The binder covers a stretch of β-strands and adjoining loops on a DUF669 domain-containing protein from Pseudomonadota. This surface mixes exposed aromatic and aliphatic side chains with charged residues and threonine-bearing loops. The binder is a helical miniprotein of 69 residues. All complex structures described here are predictions, and every effect on binding is computed from them rather than measured.

Target sequence: MSGPWNDFNSAQSNTNVIPKGTLAKVRLTLRPGGFDDPSQGWTGGWARRATTGAVYLDAEYTVLEGPYARRKIWSLIGLYSPKGPDWANMGRGLIRGILNSARGVSDKDNSPEAQARRRINGFGDLDGVEFIARIDIGTDTNGEDKNEIRAAVTPDHRDYAALMGTVAPQFATAPAQGHAPQQSATATQPSQPASAPGAAGRPSWAQ

Starting binder sequence: MDYEALVDALSDFVLEVGEISKAAIDLRMQLFRALENGKLTRENVRRRFTRNGFAAYLPEVDEIIDAYS

Predicted structure:
Amino acid sequence: MSGPWNDFNSAQSNTNVIPKGTLAKVRLTLRPGGFDDPSQGWTGGWARRATTGAVYLDAEYTVLEGPYARRKIWSLIGLYSPKGPDWANMGRGLIRGILNSARGVSDKDNSPEAQARRRINGFGDLDGVEFIARIDIGTDTNGEDKNEIRAAVTPDHRDYAALMGTVAPQFATAPAQGHAPQQSATATQPSQPASAPGAAGRPSWAQ
Amino acid sequence: MDYEALVDALSDFVLEVGEISKAAIDLRMQLFRALENGKLTRENVRRRFTRNGFAAYLPEVDEIIDAYS
Repeated sequence: MSGPWNDFNSAQSNTNVIPKGTLAKVRLTLRPGGFDDPSQGWTGGWARRATTGAVYLDAEYTVLEGPYARRKIWSLIGLYSPKGPDWANMGRGLIRGILNSARGVSDKDNSPEAQARRRINGFGDLDGVEFIARIDIGTDTNGEDKNEIRAAVTPDHRDYAALMGTVAPQFATAPAQGHAPQQSATATQPSQPASAPGAAGRPSWAQ
Repeated sequence: MDYEALVDALSDFVLEVGEISKAAIDLRMQLFRALENGKLTRENVRRRFTRNGFAAYLPEVDEIIDAYS
């Protein structure tokens, strides 16, 4: 008998998409597009230009840990569109978030040190960067589910330190030592709010 | 066959002919997922191009696949 209780061939695979809202450590890899514009500082062939004149980065995100390790997500990061600024503004916002997440910077922190950590010398600085992504589900043109990177998760999120691996969960100390107040030990996740002076809990992640 | 090189070549082709349209971006993602799932076959690639409105490019797609066969 092909009874449904003991025959799992009709069951849908649990690996079709990563569930909406999943937080995961990912590695960004850029696929070089071969386009340079030295007048804008774009060098190294990281960008790609469409025949329409739009310019973008071709991004791949690989999940590094957890139940979805090795899963990949792909997207374009807009740098310029002849149709208006919105696509590039979204792209710059995503890159800002990735830098905040990768370099342990609160989105609210406007100190000179935070500002310096939101600068890059070229798009190659983004290649290989590890950060915490919020993963979402969208719908493709065929009506099928697809994963998207919704946003980068920064130290402002309570789970940031554990996801980045600055606290080893198997051997973690008491929870009060995770975000704030921070122990005297060096932590890689800042909990400093933007413009907050001298707050305890500043990490030594730049070391 | 080097399936990673094949999917890269197909992806570059999709970006060239479909640029940044939603159909092109989604087709690329479907091809990359096909690689992940071990389903990067001629039949599946051709079906994905057709379903996303790129049937006119099937001769070029076949040539790309042939280059990696």

In the starting model, Asp8 and Asp12 of the binder's first helix pair with target Arg31, and Asp12 also reaches Arg48. The following loop places Glu19 by target Thr51 and Ile20 against Tyr56, Leu76 and Trp87. The second helix runs past target Asp58, Trp74 and the segment from Thr139 to Lys146, which the third helix also meets. Each variant is built on the current lead, initially the starting design, and compared with it.

With R28Y, computed binding goes down sharply. Binder Arg28, in the second helix, forms a salt bridge with target Asp58 despite lying near the positive Arg31. The variant has no reliable docked arrangement, so its contacts are unknown, but a neutral, bulky tyrosine cannot preserve that charge pair, which is a likely cause.

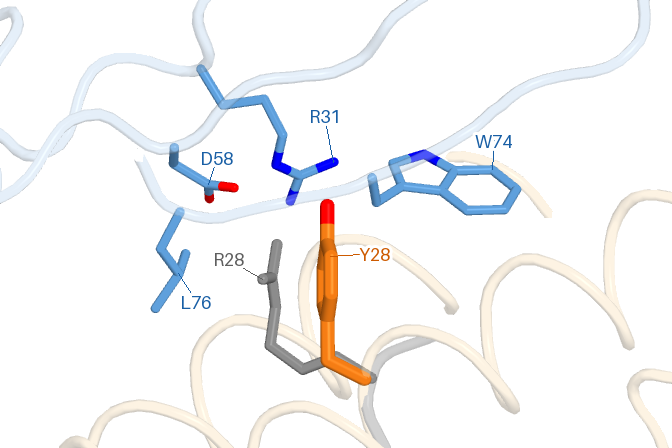
R28Y, laid onto the earlier design's pose near target Arg31, Asp58, Trp74 and Leu76, with the old side chain gray, the new one orange and target residues blue. The close-ups each come from a single predicted structure, whose polar contacts are dashed; the text follows the consensus of the predictions, so the two can differ.

The pair D8M and D26F scores far below the current lead. Binder Asp8 pairs with target Arg31, while Asp26 lies against Asp140, hydrogen-bonds to Thr141 and pairs with Lys146. Both carboxylates give way to hydrophobic side chains at polar sites, and the binder is no longer placed with confidence. The two effects cannot be separated.

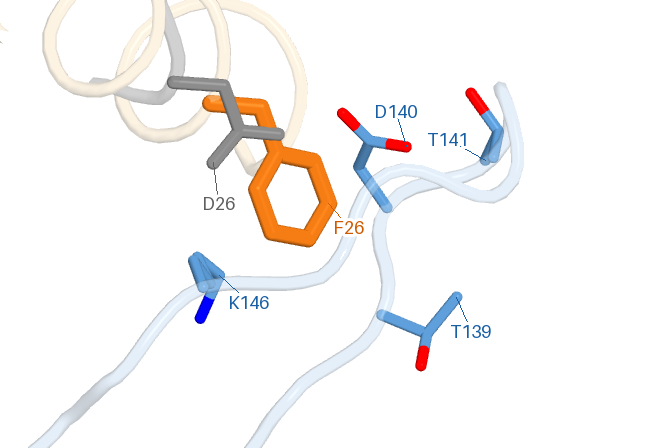
D26F beside target Thr139, Asp140, Thr141 and Lys146.

Combining D8T with E19T greatly decreases predicted affinity. Threonine is uncharged, so it cannot keep the salt bridge from binder Asp8 to target Arg31. It may also be too short to replace Glu19, which touches target Ala50 and hydrogen-bonds to Thr51. The resulting complex is too uncertain to show which replacement is responsible.

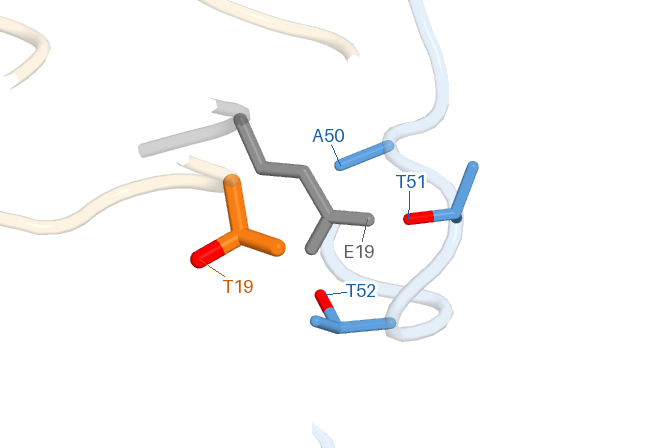
E19T beside target Ala50, Thr51 and Thr52.

Together, I20R and R28H are predicted to weaken binding severely. The first puts a charge where binder Ile20 rests on the hydrophobic target residues Tyr56, Leu76 and Trp87. The second exchanges the partner of target Asp58 for a shorter, mostly neutral ring. Either could explain why no dependable binding mode emerges.

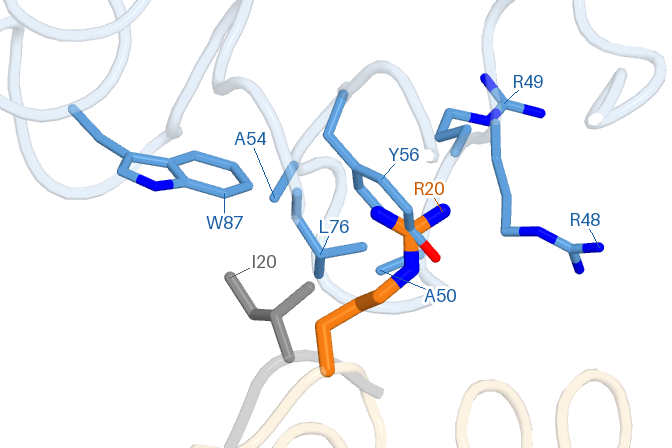
I20R, laid onto the earlier design's pose, among target residues including Ala50, Tyr56, Leu76 and Trp87.

V17A leaves computed binding essentially unchanged. Neither valine nor alanine at this first-helix position makes a persistent contact with the target. The nearby hydrogen bond from binder Glu19 to target Thr51 disappears without evident cost, suggesting that it contributes little. The variant is not kept.

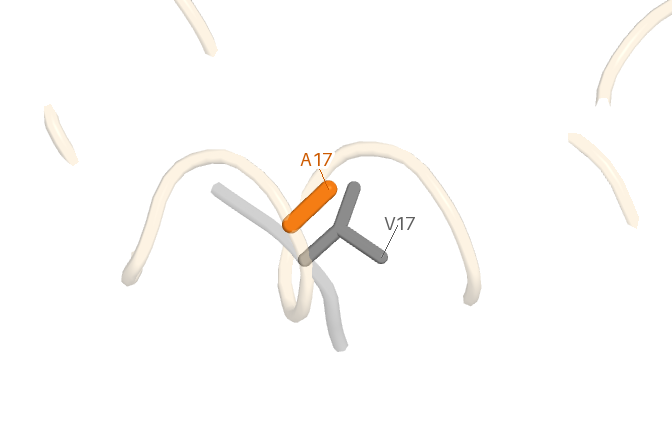
V17A, with no target residue close enough to be drawn.

The R28I variant scores far below the current lead. Isoleucine offers target Asp58 neither a positive charge nor a hydrogen-bond donor on its side chain, and the binder's placement becomes uncertain. Since aromatic and aliphatic replacements fare alike, the missing arginine seems more important than the shape of its substitute.

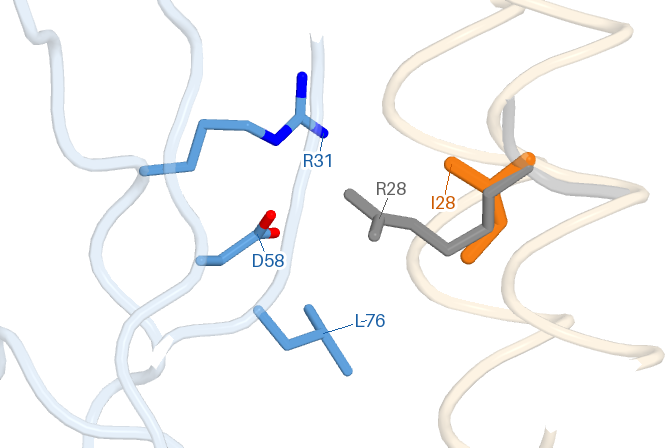
R28I, laid onto the earlier design's pose, near target Arg31, Asp58 and Leu76.

For E19Q, predicted affinity stays about the same. Glutamine in the binder's loop keeps the hydrogen bond to target Thr51 and leans on Thr52 instead of Ala50 and Thr51. An amide can bond to a threonine much as a carboxylate does, so the negative charge appears unnecessary. The current lead retains Glu19.

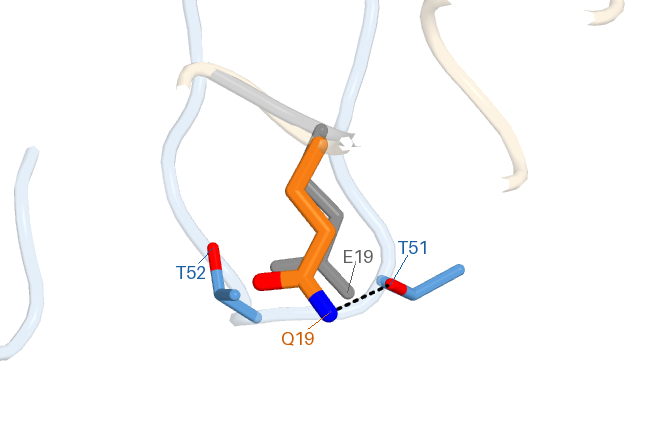
E19Q near target Thr51 and Thr52, with the old binder laid onto the new pose.

When A23M accompanies R28A, computed binding goes down steeply. Binder Ala23 only grazes target Thr141, and methionine adds bulk there, while alanine at position 28 removes the salt bridge to target Asp58. No trustworthy complex results. The other Arg28 variants suggest that this loss could suffice, leaving the effect of methionine unknown.

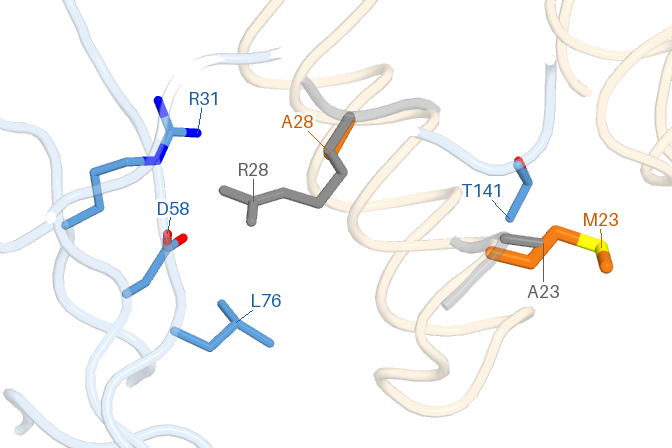
R28A and A23M, laid onto the earlier design's pose, near target Arg31, Asp58, Leu76 and Thr141.

F32L with R51K scores level with the current lead. In the binder's second helix, Leu32 keeps the contact that phenylalanine makes with target Trp74 but not the one with Arg31. In the third helix, Lys51 still touches target Asn142 and pairs with Glu144, although the backbone hydrogen bond to Asn142 is lost. Contacts also loosen around binder Leu15, Glu19 and Ile20, while Glu19 gains target Thr52. These conservative replacements are tolerated together, but neither is adopted.

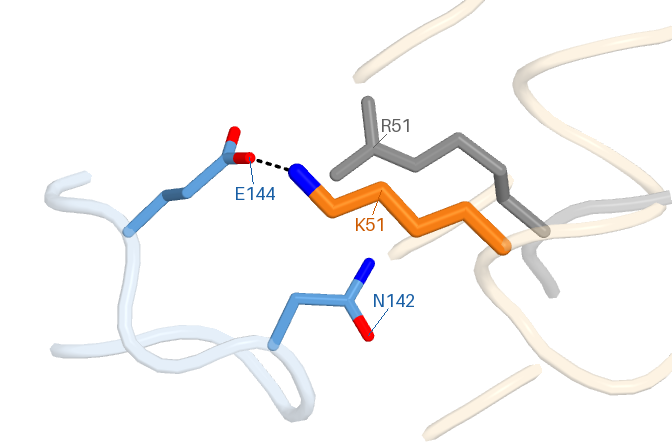
R51K beside target Asn142 and Glu144.

With M29I, predicted affinity increases. Binder Met29, in the second helix, touches target Trp74 and Lys146, whereas isoleucine touches only Trp74. The contacts alone do not explain the gain, although a compact, less flexible side chain may settle against the indole ring at a lower entropic cost. This variant becomes the current lead.

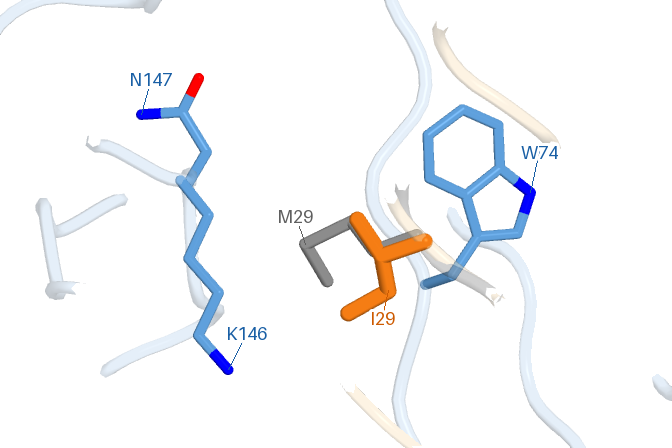
M29I near target Trp74, Lys146 and Asn147.

R51E is predicted to have little effect on binding. The binder loses its contacts from this position to target Asn142, and the salt bridge to Glu144 becomes a close approach of like charges. Tolerance of a full charge reversal suggests that this pair adds little, perhaps because water screens it. Arg51 stays in the current lead.

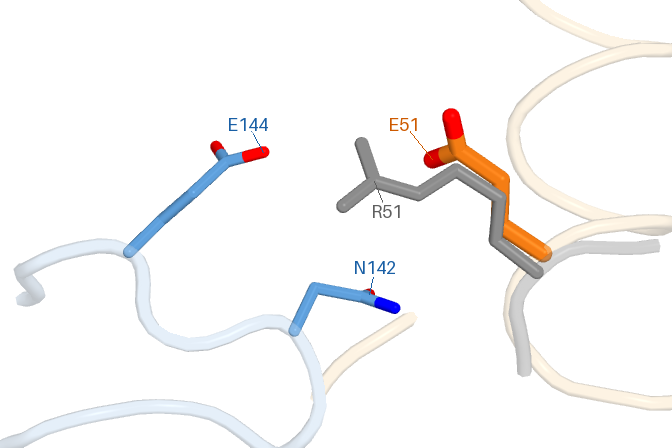
R51E beside target Asn142 and Glu144.

I20T causes a large decrease in predicted affinity. Threonine in the binder's loop still touches target Tyr56 and Trp87 but not Leu76, and it brings a hydroxyl into a hydrophobic site. Elsewhere, binder Glu36 loses target Trp74, and binder Phe13 and Ile64 meet Trp205 near the target's C-terminus. The smaller, more polar side chain probably fills the site poorly.

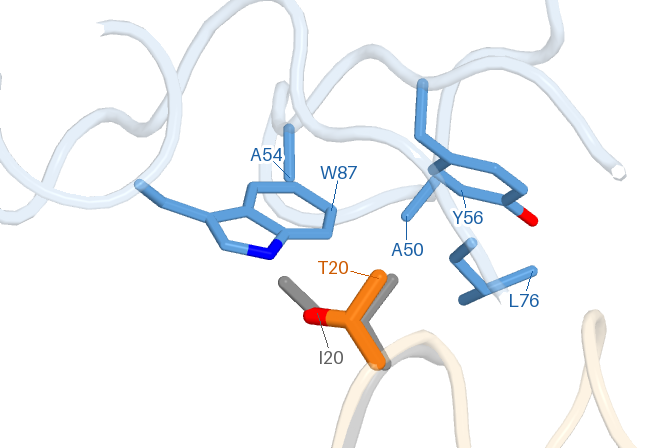
I20T among target Ala50, Ala54, Tyr56, Leu76 and Trp87.

R28Y, now on the Ile29 background, is predicted to weaken binding greatly. As before, the salt bridge from binder Arg28 to target Asp58 cannot form, and the model fails to settle on a credible complex. The benefit of the neighbouring isoleucine evidently does not compensate.

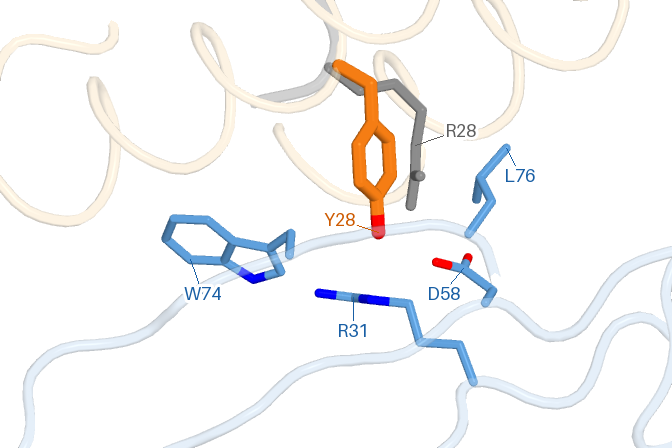
R28Y, laid onto the earlier design's pose, near target Arg31, Asp58, Trp74 and Leu76.

With I20L, computed binding goes up. Leucine keeps target Tyr56 and Trp87 and trades Leu76 for Ala50, while binder Leu15 gains contact with Tyr56. Hydrogen bonds from binder Glu19 to target Thr51 and from binder Arg33 to the backbone of target Asp145 are lost. Both leucine and threonine give up Leu76, so their opposite outcomes more likely reflect hydrophobic bulk and shape than that one contact. Leu20 joins Ile29 in the current lead.

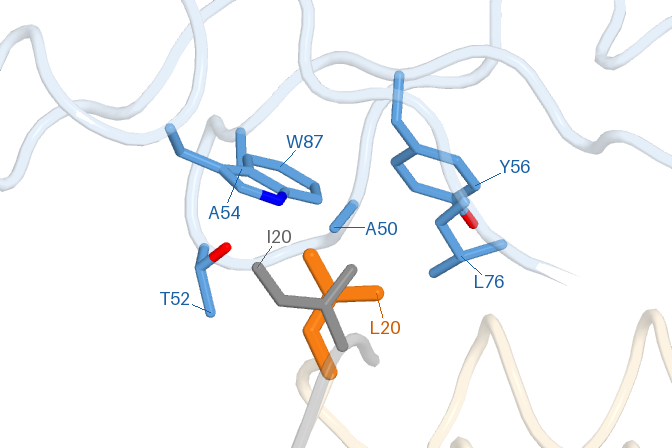
I20L among target Ala50, Thr52, Ala54, Tyr56, Leu76 and Trp87.

The A23P variant scores about the same as the current lead. Proline rests more fully on target Thr141 than alanine does. Position 23 lies near the start of the binder's second helix, where proline is often accommodated, but the added contact brings no clear benefit and is not carried forward.

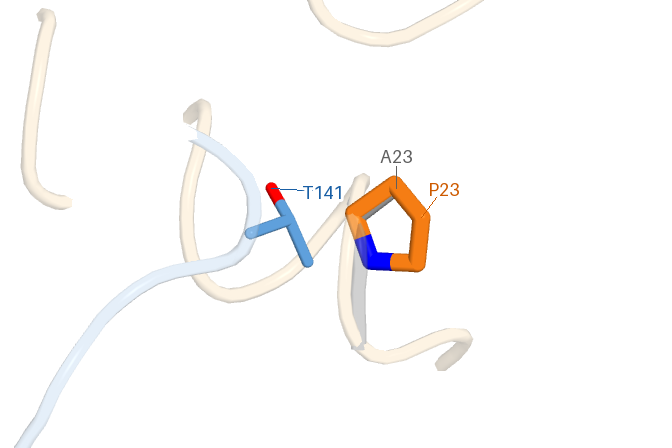
A23P beside target Thr141.

F32Y together with R33Q is predicted to strengthen binding. Both second-helix positions stay against target Trp74, while Tyr32 gives up target Arg31 and Gln33 gives up the contact and backbone hydrogen bond that arginine makes with target Asn16. Along the first helix, binder Glu16 gains a hydrogen bond to target Thr51, Leu15 shifts from Arg48 to Leu76, Ser11 loses its hydrogen bond to Arg31, and Asp12 approaches the like-charged Asp58. Binder Arg28 also no longer lies close to target Arg31. The gain may come from this broader reseating and cannot be assigned to either replacement. Both enter the current lead.

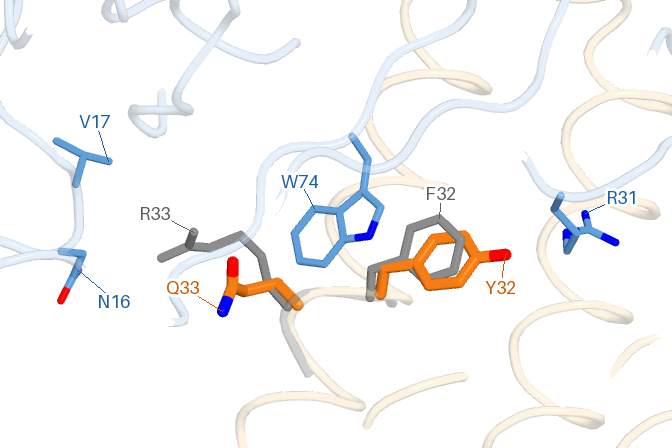
F32Y and R33Q near target Asn16, Val17, Arg31 and Trp74.

On introducing D26P, predicted affinity decreases sharply. Binder Asp26 lies against target Asp140, hydrogen-bonds to the Thr141 backbone and pairs with Lys146. Proline cannot reproduce these polar interactions and, being deeper in the helix than position 23, may also distort it. The binder has no well-defined placement, so the two explanations remain unresolved.

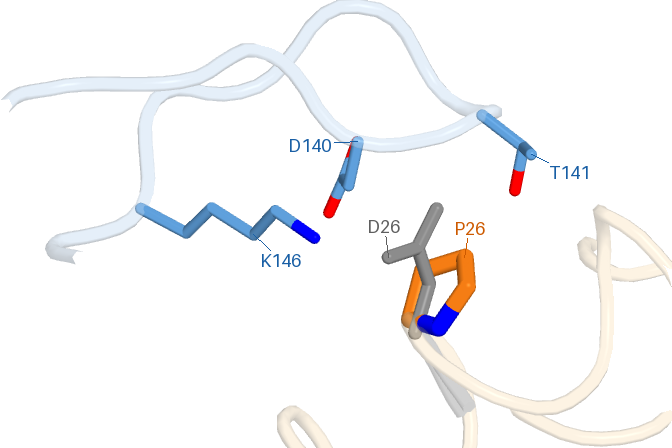
D26P, laid onto the earlier design's pose, near target Asp140, Thr141 and Lys146.

The best design overall carries I20L, M29I, F32Y and R33Q. Its computed binding is far above that of the starting design, and its interface is predicted with confidence.

Final binder sequence: MDYEALVDALSDFVLEVGELSKAAIDLRIQLYQALENGKLTRENVRRRFTRNGFAAYLPEVDEIIDAYS

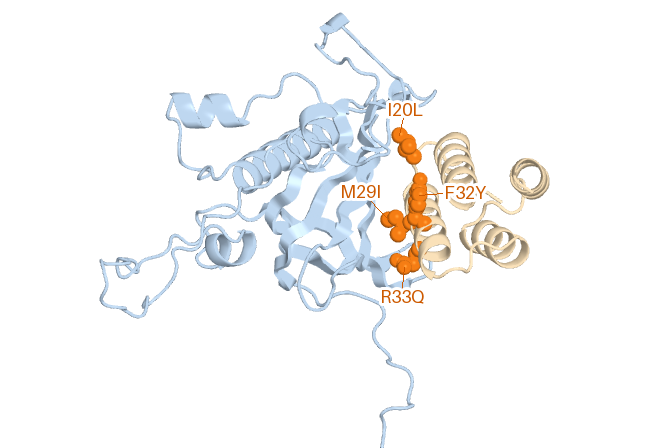
The whole final complex, with the target pale blue, the binder pale orange and side chains that differ from the start shown as orange spheres.

The predictions favor a binder that combines hydrophobic packing with a few well-placed charges. Position 20 is best served by a substantial nonpolar side chain, with leucine, the best of those tried, against target Ala50, Tyr56 and Trp87. Target Trp74 is best covered by isoleucine at position 29 alongside the Tyr32 and Gln33 pair, while binder Leu15 and Ile25 cover target Leu76.

Among the charges, the strongest case is for binder Arg28, which in the final model pairs with target Asp58, hydrogen-bonds to the Ala59 backbone and touches Leu76. Binder Asp26, facing target Thr141 and Lys146, and Asp8, facing target Arg31, are also worth retaining, although the evidence for them is confounded by proline or by accompanying replacements. Binder positions 17, 19, 23 and 51 accept certain replacements with little predicted change. The choices to avoid are an uncharged residue at position 28, a small polar one at position 20 and proline at position 26.